# Editing a nanobody against Cas2

The target is the bacterial CRISPR-associated endoribonuclease Cas2.

Target sequence: MIFGGMRSMWILVMFDLPVDTPEAKAAYREFHDFLLDEGYLMLQYSVYARPCASEEVLDVHESRAEKRLPDDGQVRILKFTDSQYARMKTFYGKIRGPTEKAPDQLTFL

Starting nanobody, numbered sequentially along the chain: QVQLVESGGGLVQPGGRLRLSCAASGFTISPQWMQWYRQSPGTERELVAAISLRTGIPDYGDSVKGRFTISRDNAKTTVYLEMNSLKPEDTATYYCSAVNPAGFYWGRGTQVTVSS

This is the structural model for those sequences.
């Protein structure tokens, strides 16, 4: 379709992988490194997201992630729009005094 | 205070070129992606181009592929949009954005007008 598929999307990859053996730790590191090299940002441990300029780019990155899945553990892939991503709320627990600030959040205008 | 400041917009004839700049400052957590969006009155905001500040990998919307080039200068936390072969349909307000794990941030925009 002409321009309906040009809206930017997000792909999110979440995982729970074993880390109880040297082989398991190496597999974790390899998947972590793969996601970073593909342009994902790490939102928190084992949660990675990447903006994609089009549905075509989104499909490419989904396919690449599926081909590089670790042998063990659980991986979840979620796809959503820019506006859905922008509505994500992030919370931080208090750590201490007034020098600690929550990062800024942005909403679409 | 996070700021994204766009510059380089203006009036240009069809077939012309412009270079936009976006300087990012005030981030506690460095941005990992920076992007250009555009919007004409009465339309939805459209992603034009994006670049990973970590890897340098660019992404382009289909309407600008081959005509626009996004680039980065990580030392200045600045991205550029080189716009060539401009068409009247490229007329829009161009917005810079940045993404880090903490959020999604927007600049105020710069106007680009392509008209005879």

However plausible they look, all structures and binding effects here are computed, not measured.

## 1. I29E

Problem: Does binding to the target get worse or better with the I29E variant?

Solution: Neither, by prediction. Neither isoleucine nor glutamate at this CDR1 position keeps steady contact with Cas2, which may be why the added charge matters little. The starting design remains the template.

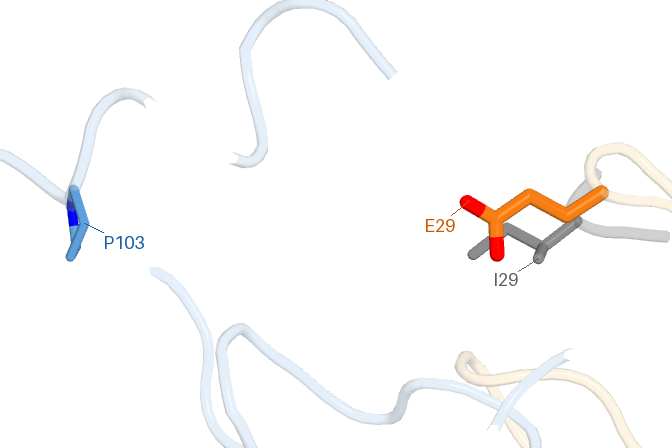
I29E near target Pro103, with the old side chain gray, the new one orange and the target blue. The close-ups each come from a single predicted structure, whose polar contacts are dashed; some don't hold up in repeat predictions, and the text doesn't count them.

## 2. F104Y

Problem: Would F104Y help or hurt the interaction?

Solution: Help, as modelled. In CDR3, Phe104 packs against target Trp10 and Tyr85. Tyr104 lies against target Asp82, Tyr85 and Ala86, hydrogen-bonds to Asp82, and bonds through its backbone to target Glu100. The added hydroxyl seems to suit this partly polar patch while the ring preserves packing. This variant becomes the template.

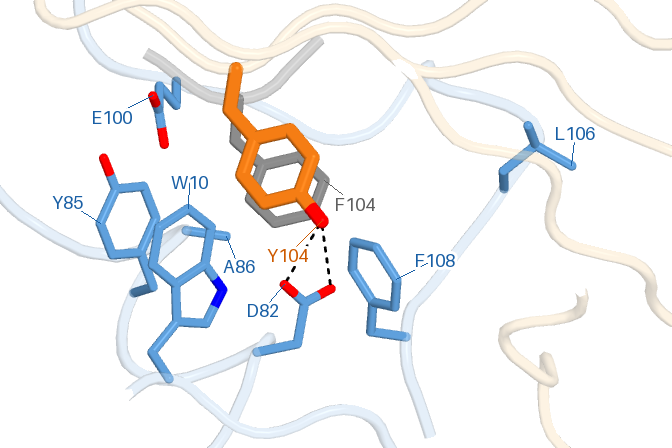
F104Y with target Trp10, Asp82, Tyr85, Ala86 and Glu100.

## 3. W33L

Problem: In what direction, if any, would W33L move binding?

Solution: Sharply downward in the prediction, with no reliable pose. Trp33 in CDR1 hydrogen-bonds to the backbone of target Gly39 and rests on Gly39, Arg50 and Pro51. Leucine offers neither a side-chain donor nor a broad, flat face, which probably explains the loss. Trp33 stays.

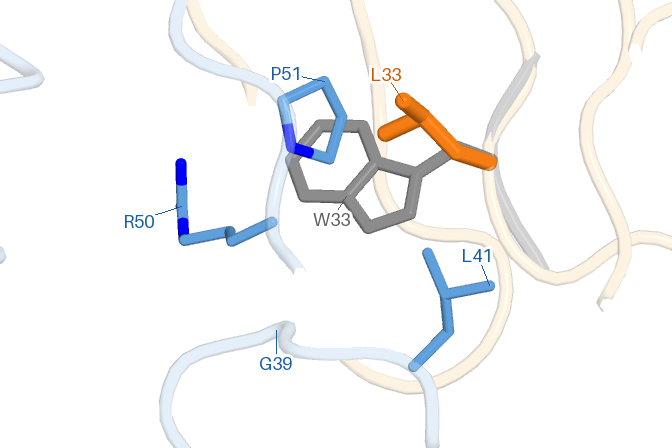
W33L laid onto the template's pose, with target Gly39, Arg50 and Pro51.

## 4. D59Y

Problem: Would you expect D59Y to loosen the binder's hold?

Solution: Yes, the predicted hold loosens greatly, and the placement becomes uncertain. Asp59 in CDR2 forms a salt bridge with target Arg50, hydrogen-bonds to the backbone of target Ala53, and touches Ala53 and Val57. Tyrosine gives up the charge and may be too bulky here. Asp59 is kept.

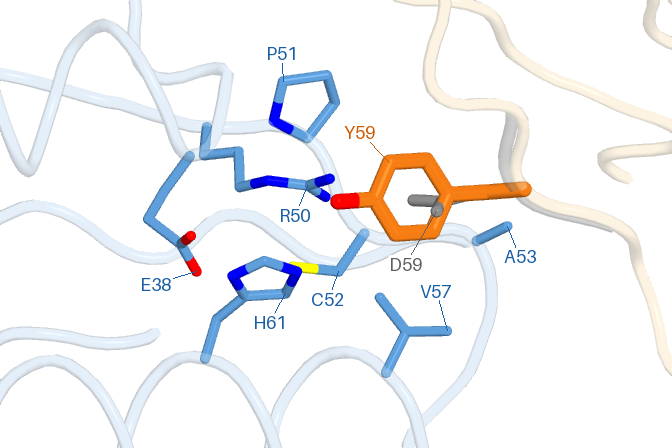
D59Y laid onto the template's pose, with target Arg50, Ala53 and Val57.

## 5. A102E/Y104G

Problem: Gain, loss or no change from A102E/Y104G?

Solution: A large predicted loss, without a dependable pose. In CDR3, Ala102 has no lasting target contact, whereas Tyr104 engages target Asp82, Tyr85, Ala86 and Glu100. Removing that ring is a plausible cause, but the new glutamate could also contribute. Neither edit is kept.

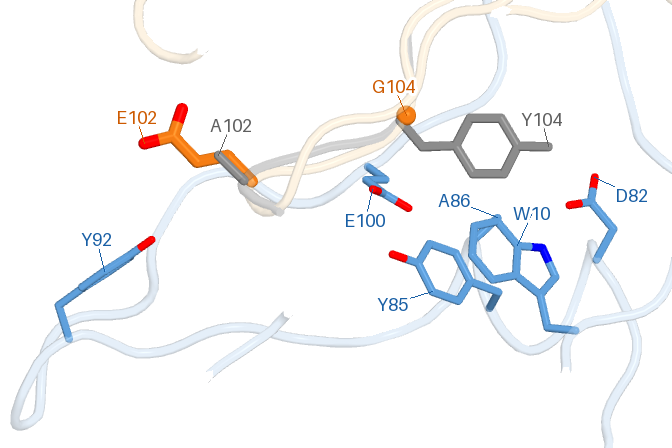
A102E/Y104G laid onto the template's pose, with target Asp82, Tyr85, Ala86 and Tyr92.

## 6. W33Y

Problem: Does binding get worse or better with W33Y?

Solution: Much worse, most likely; the model finds no convincing pose. Tyrosine is aromatic and can donate a hydrogen bond, but its smaller ring and differently placed donor probably cannot reproduce tryptophan's fit against target Gly39, Arg50 and Pro51. The template stands.

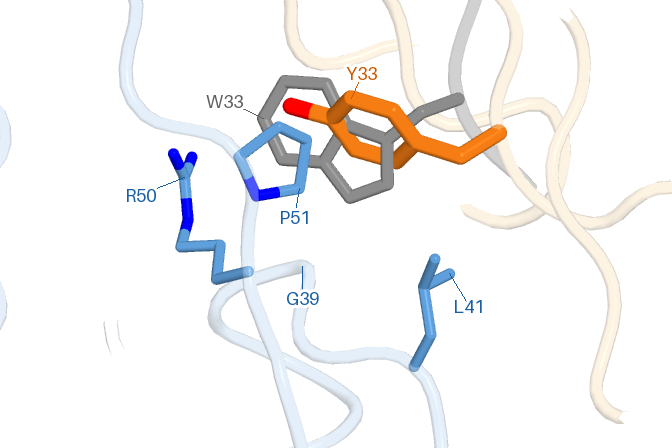
W33Y with target Gly39, Leu41, Arg50 and Pro51.

## 7. R54L

Problem: Would R54L help or hurt the interaction?

Solution: Hurt, according to the prediction. Arg54 in CDR2 forms a salt bridge with target Asp37, rests on target Leu36 and hydrogen-bonds to its backbone. Leu54 makes no steady contact, apparently lacking the reach and polar tip to engage this helix. Arg54 stays.

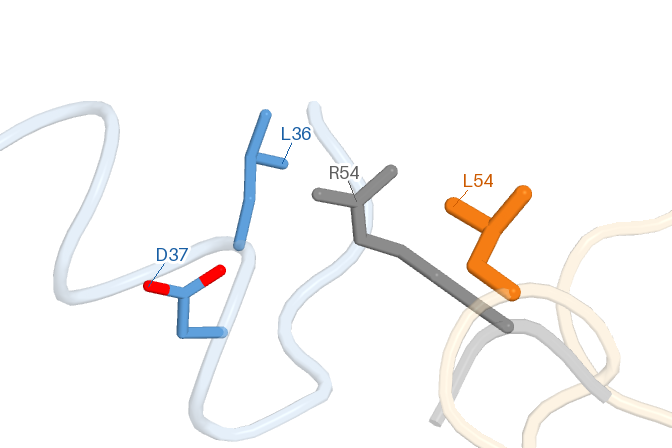
R54L with target Leu36 and Asp37.

## 8. Q35P

Problem: In what direction, if any, would Q35P move binding?

Solution: Steeply downward, as computed, with no trustworthy pose. Gln35, at the end of CDR1, only grazes target Pro51, so contacts hardly explain this. Proline removes a backbone hydrogen-bond donor and may distort the strand supporting binder Trp33. The edit is dropped.

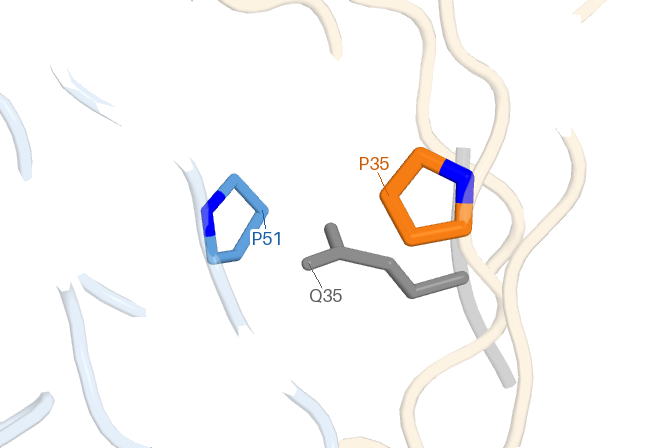
Q35P beside target Pro51.

## 9. D59R

Problem: Would you expect D59R to loosen the binder's hold?

Solution: Yes, greatly, in a prediction that settles on no clear pose. The edit puts a long, positive side chain where aspartate pairs with target Arg50. Together with D59Y, this suggests that the site wants a compact, negative partner. Asp59 remains.

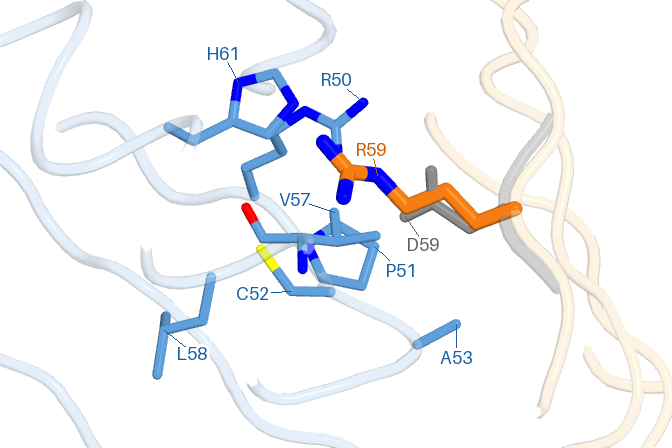
D59R laid onto the template's pose, with target Arg50, Ala53 and Val57.

## 10. W33Y/R54P

Problem: Gain, loss or no change from W33Y/R54P?

Solution: A large modelled loss, with the binder's position unresolved. The pair replaces both the indole against target Gly39 and the arginine reaching target Leu36 and Asp37. W33Y alone already causes a large predicted drop, so the proline's share is unknown. Both edits are discarded.

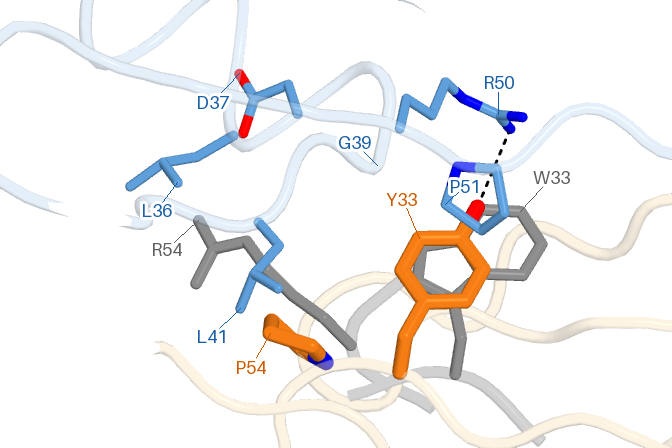
W33Y/R54P with target Leu36, Asp37, Gly39, Arg50 and Pro51.

## 11. Q32E

Problem: Does binding get worse or better with Q32E?

Solution: Better, most likely. Glutamine and glutamate at this CDR1 position both lean on target Leu41, so local contacts do not explain the gain. Elsewhere, binder Gln39 gains a hydrogen bond to the backbone of target Leu106, binder Tyr95 bonds to target Gln105, and binder Tyr105 meets target Glu100. Binder Arg54, however, loses its hydrogen bond and salt bridge. The template now carries F104Y and Q32E.

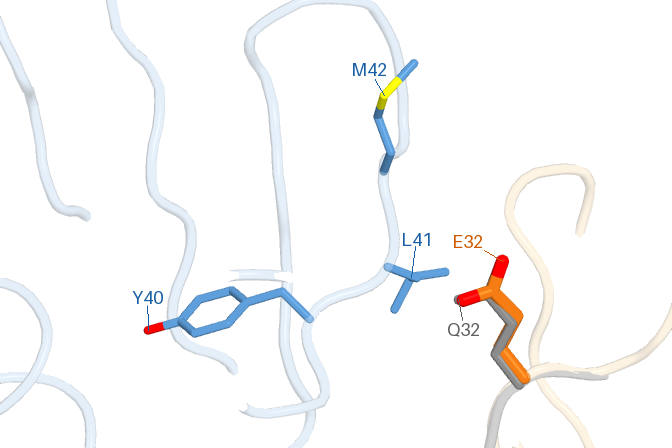
Q32E with target Tyr40, Leu41 and Met42.

## 12. R54L

Problem: On this template, would R54L help or hurt?

Solution: Hurt badly, by prediction, leaving no credible pose. Here Arg54 merely rests against target Leu36, so the visible contact does not account for so large a drop. Leucine does worse on both templates, suggesting that arginine's length or charge matters even without a steady salt bridge. Arg54 is retained.

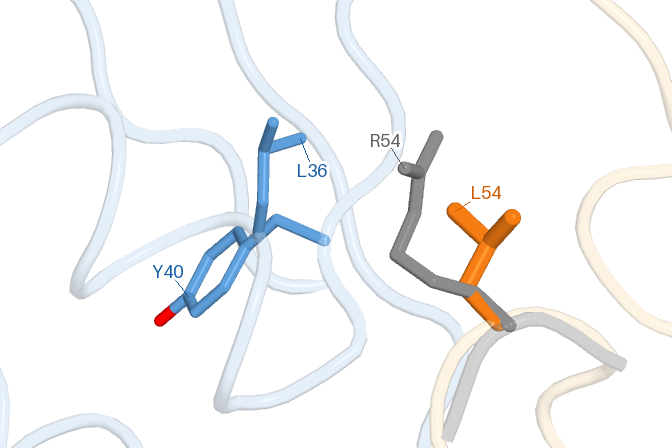
R54L laid onto the template's pose, with target Leu36 and Tyr40.

## 13. A102N

Problem: In what direction, if any, would A102N move binding?

Solution: No direction; predicted binding stays about level. Ala102 in CDR3 just brushes target Pro98, while Asn102 hydrogen-bonds to target Tyr92. Binder Pro101 gains packing on target Met42 and Leu43, but binder Asp59 loses touch with target Val57. The changes may offset each other, and an exposed hydrogen bond often adds little. The template is unchanged.

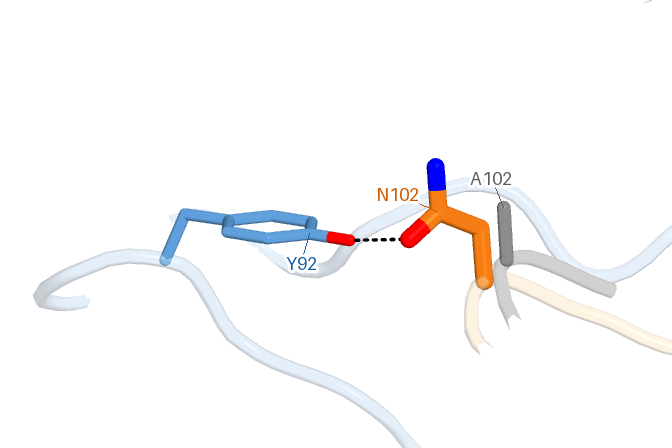
A102N with target Tyr92.

## 14. S52F/A102P

Problem: Would you expect S52F/A102P to loosen the binder's hold?

Solution: Yes, the modelled hold loosens greatly. Ser52 in CDR2 and Ala102 in CDR3 only skim the target, whereas Phe52 presses on target Gly39 and Pro102 on target Thr99. The pose shifts, and binder Gln39 and Arg45 lose target Leu106. Added bulk or a stiffer loop could be responsible. Neither edit is adopted.

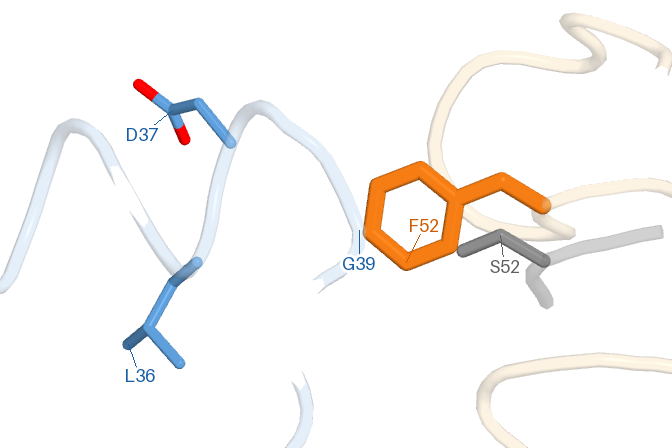
S52F with target Leu36, Asp37 and Gly39.

## 15. W33F

Problem: Gain, loss or no change from W33F?

Solution: A large computed loss, with no secure pose. Phenylalanine keeps a flat ring but cannot hydrogen-bond to the backbone of target Gly39. With leucine and tyrosine also faring poorly, the site appears to need the indole's particular shape and donor position. Trp33 stays.

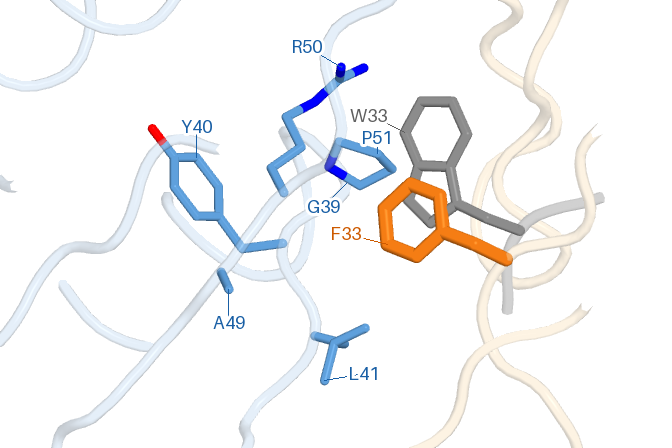
W33F with target Gly39, Leu41, Arg50 and Pro51.

## 16. S52V

Problem: Does binding get worse or better with S52V?

Solution: Much worse, most likely, and the model cannot place the binder firmly. Ser52's faint contact with target Gly39 explains little. Branched valine may crowd this spot or remove a hydroxyl that supports CDR2. Crowding would also fit the Phe52 variant. Ser52 is kept.

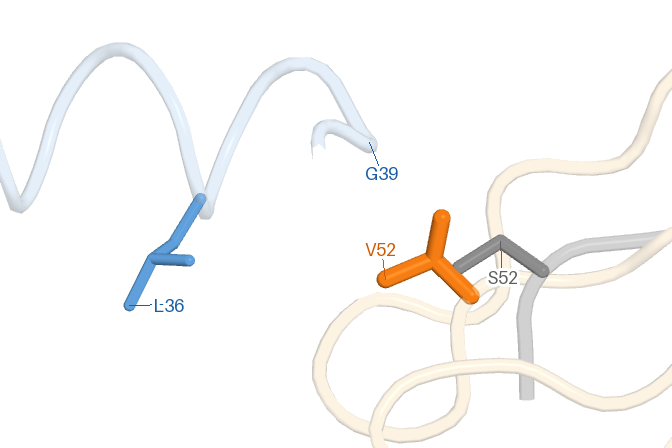
S52V with target Leu36 and Gly39.

## 17. S30G/N100K

Problem: Would S30G/N100K help or hurt the interaction?

Solution: Help, as predicted. Position 30 in CDR1 has no steady target contact before or after. In CDR3, Asn100 grazes target Leu41, whereas Lys100 hydrogen-bonds through its backbone to target Tyr85. Binder Pro101 also gains a backbone bond to Tyr85 and packing on target Leu43, and binder Tyr104 bonds to target Trp10. Binder Gln39 loses target Leu106, and binder Arg45 loses a salt bridge with target Asp82. CDR3 may be better seated, though neither edit can be credited alone. Both are carried forward.

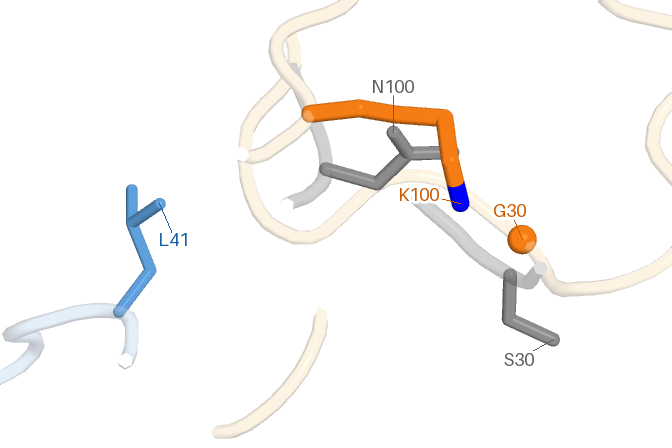
S30G/N100K with target Leu41.

## What Cas2 wants from a binder

The best design carries S30G/Q32E/N100K/F104Y. It is predicted to bind far better than the start, with a confidently modelled interface.

Final sequence: QVQLVESGGGLVQPGGRLRLSCAASGFTIGPEWMQWYRQSPGTERELVAAISLRTGIPDYGDSVKGRFTISRDNAKTTVYLEMNSLKPEDTATYYCSAVKPAGYYWGRGTQVTVSS

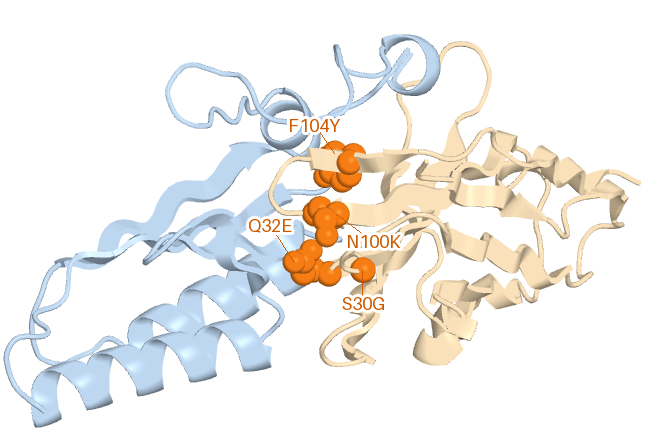
The final complex, with the target pale blue, the binder pale orange and the changed side chains as orange spheres.

The predictions favor tryptophan at binder position 33, covering target Gly39, Arg50 and Pro51. They favor a compact acid at 59, paired with target Arg50, and arginine at 54, which in the final model again bonds to target Leu36 and Asp37.

In CDR3, they favor tyrosine at 104, packed against target Asp82, Tyr85 and Ala86 and hydrogen-bonded to target Trp10, with the loop's backbone bonding to Tyr85. Binder Glu32 is preferred for unclear reasons, and Gly30 and Lys100 are supported only as a pair.

The predictions disfavor smaller substitutes for binder Trp33, bulky or positive residues at 59, leucine at 54, proline at 35 and larger hydrophobic residues in place of Ser52. A residue that scarcely touches Cas2 is not necessarily free to change.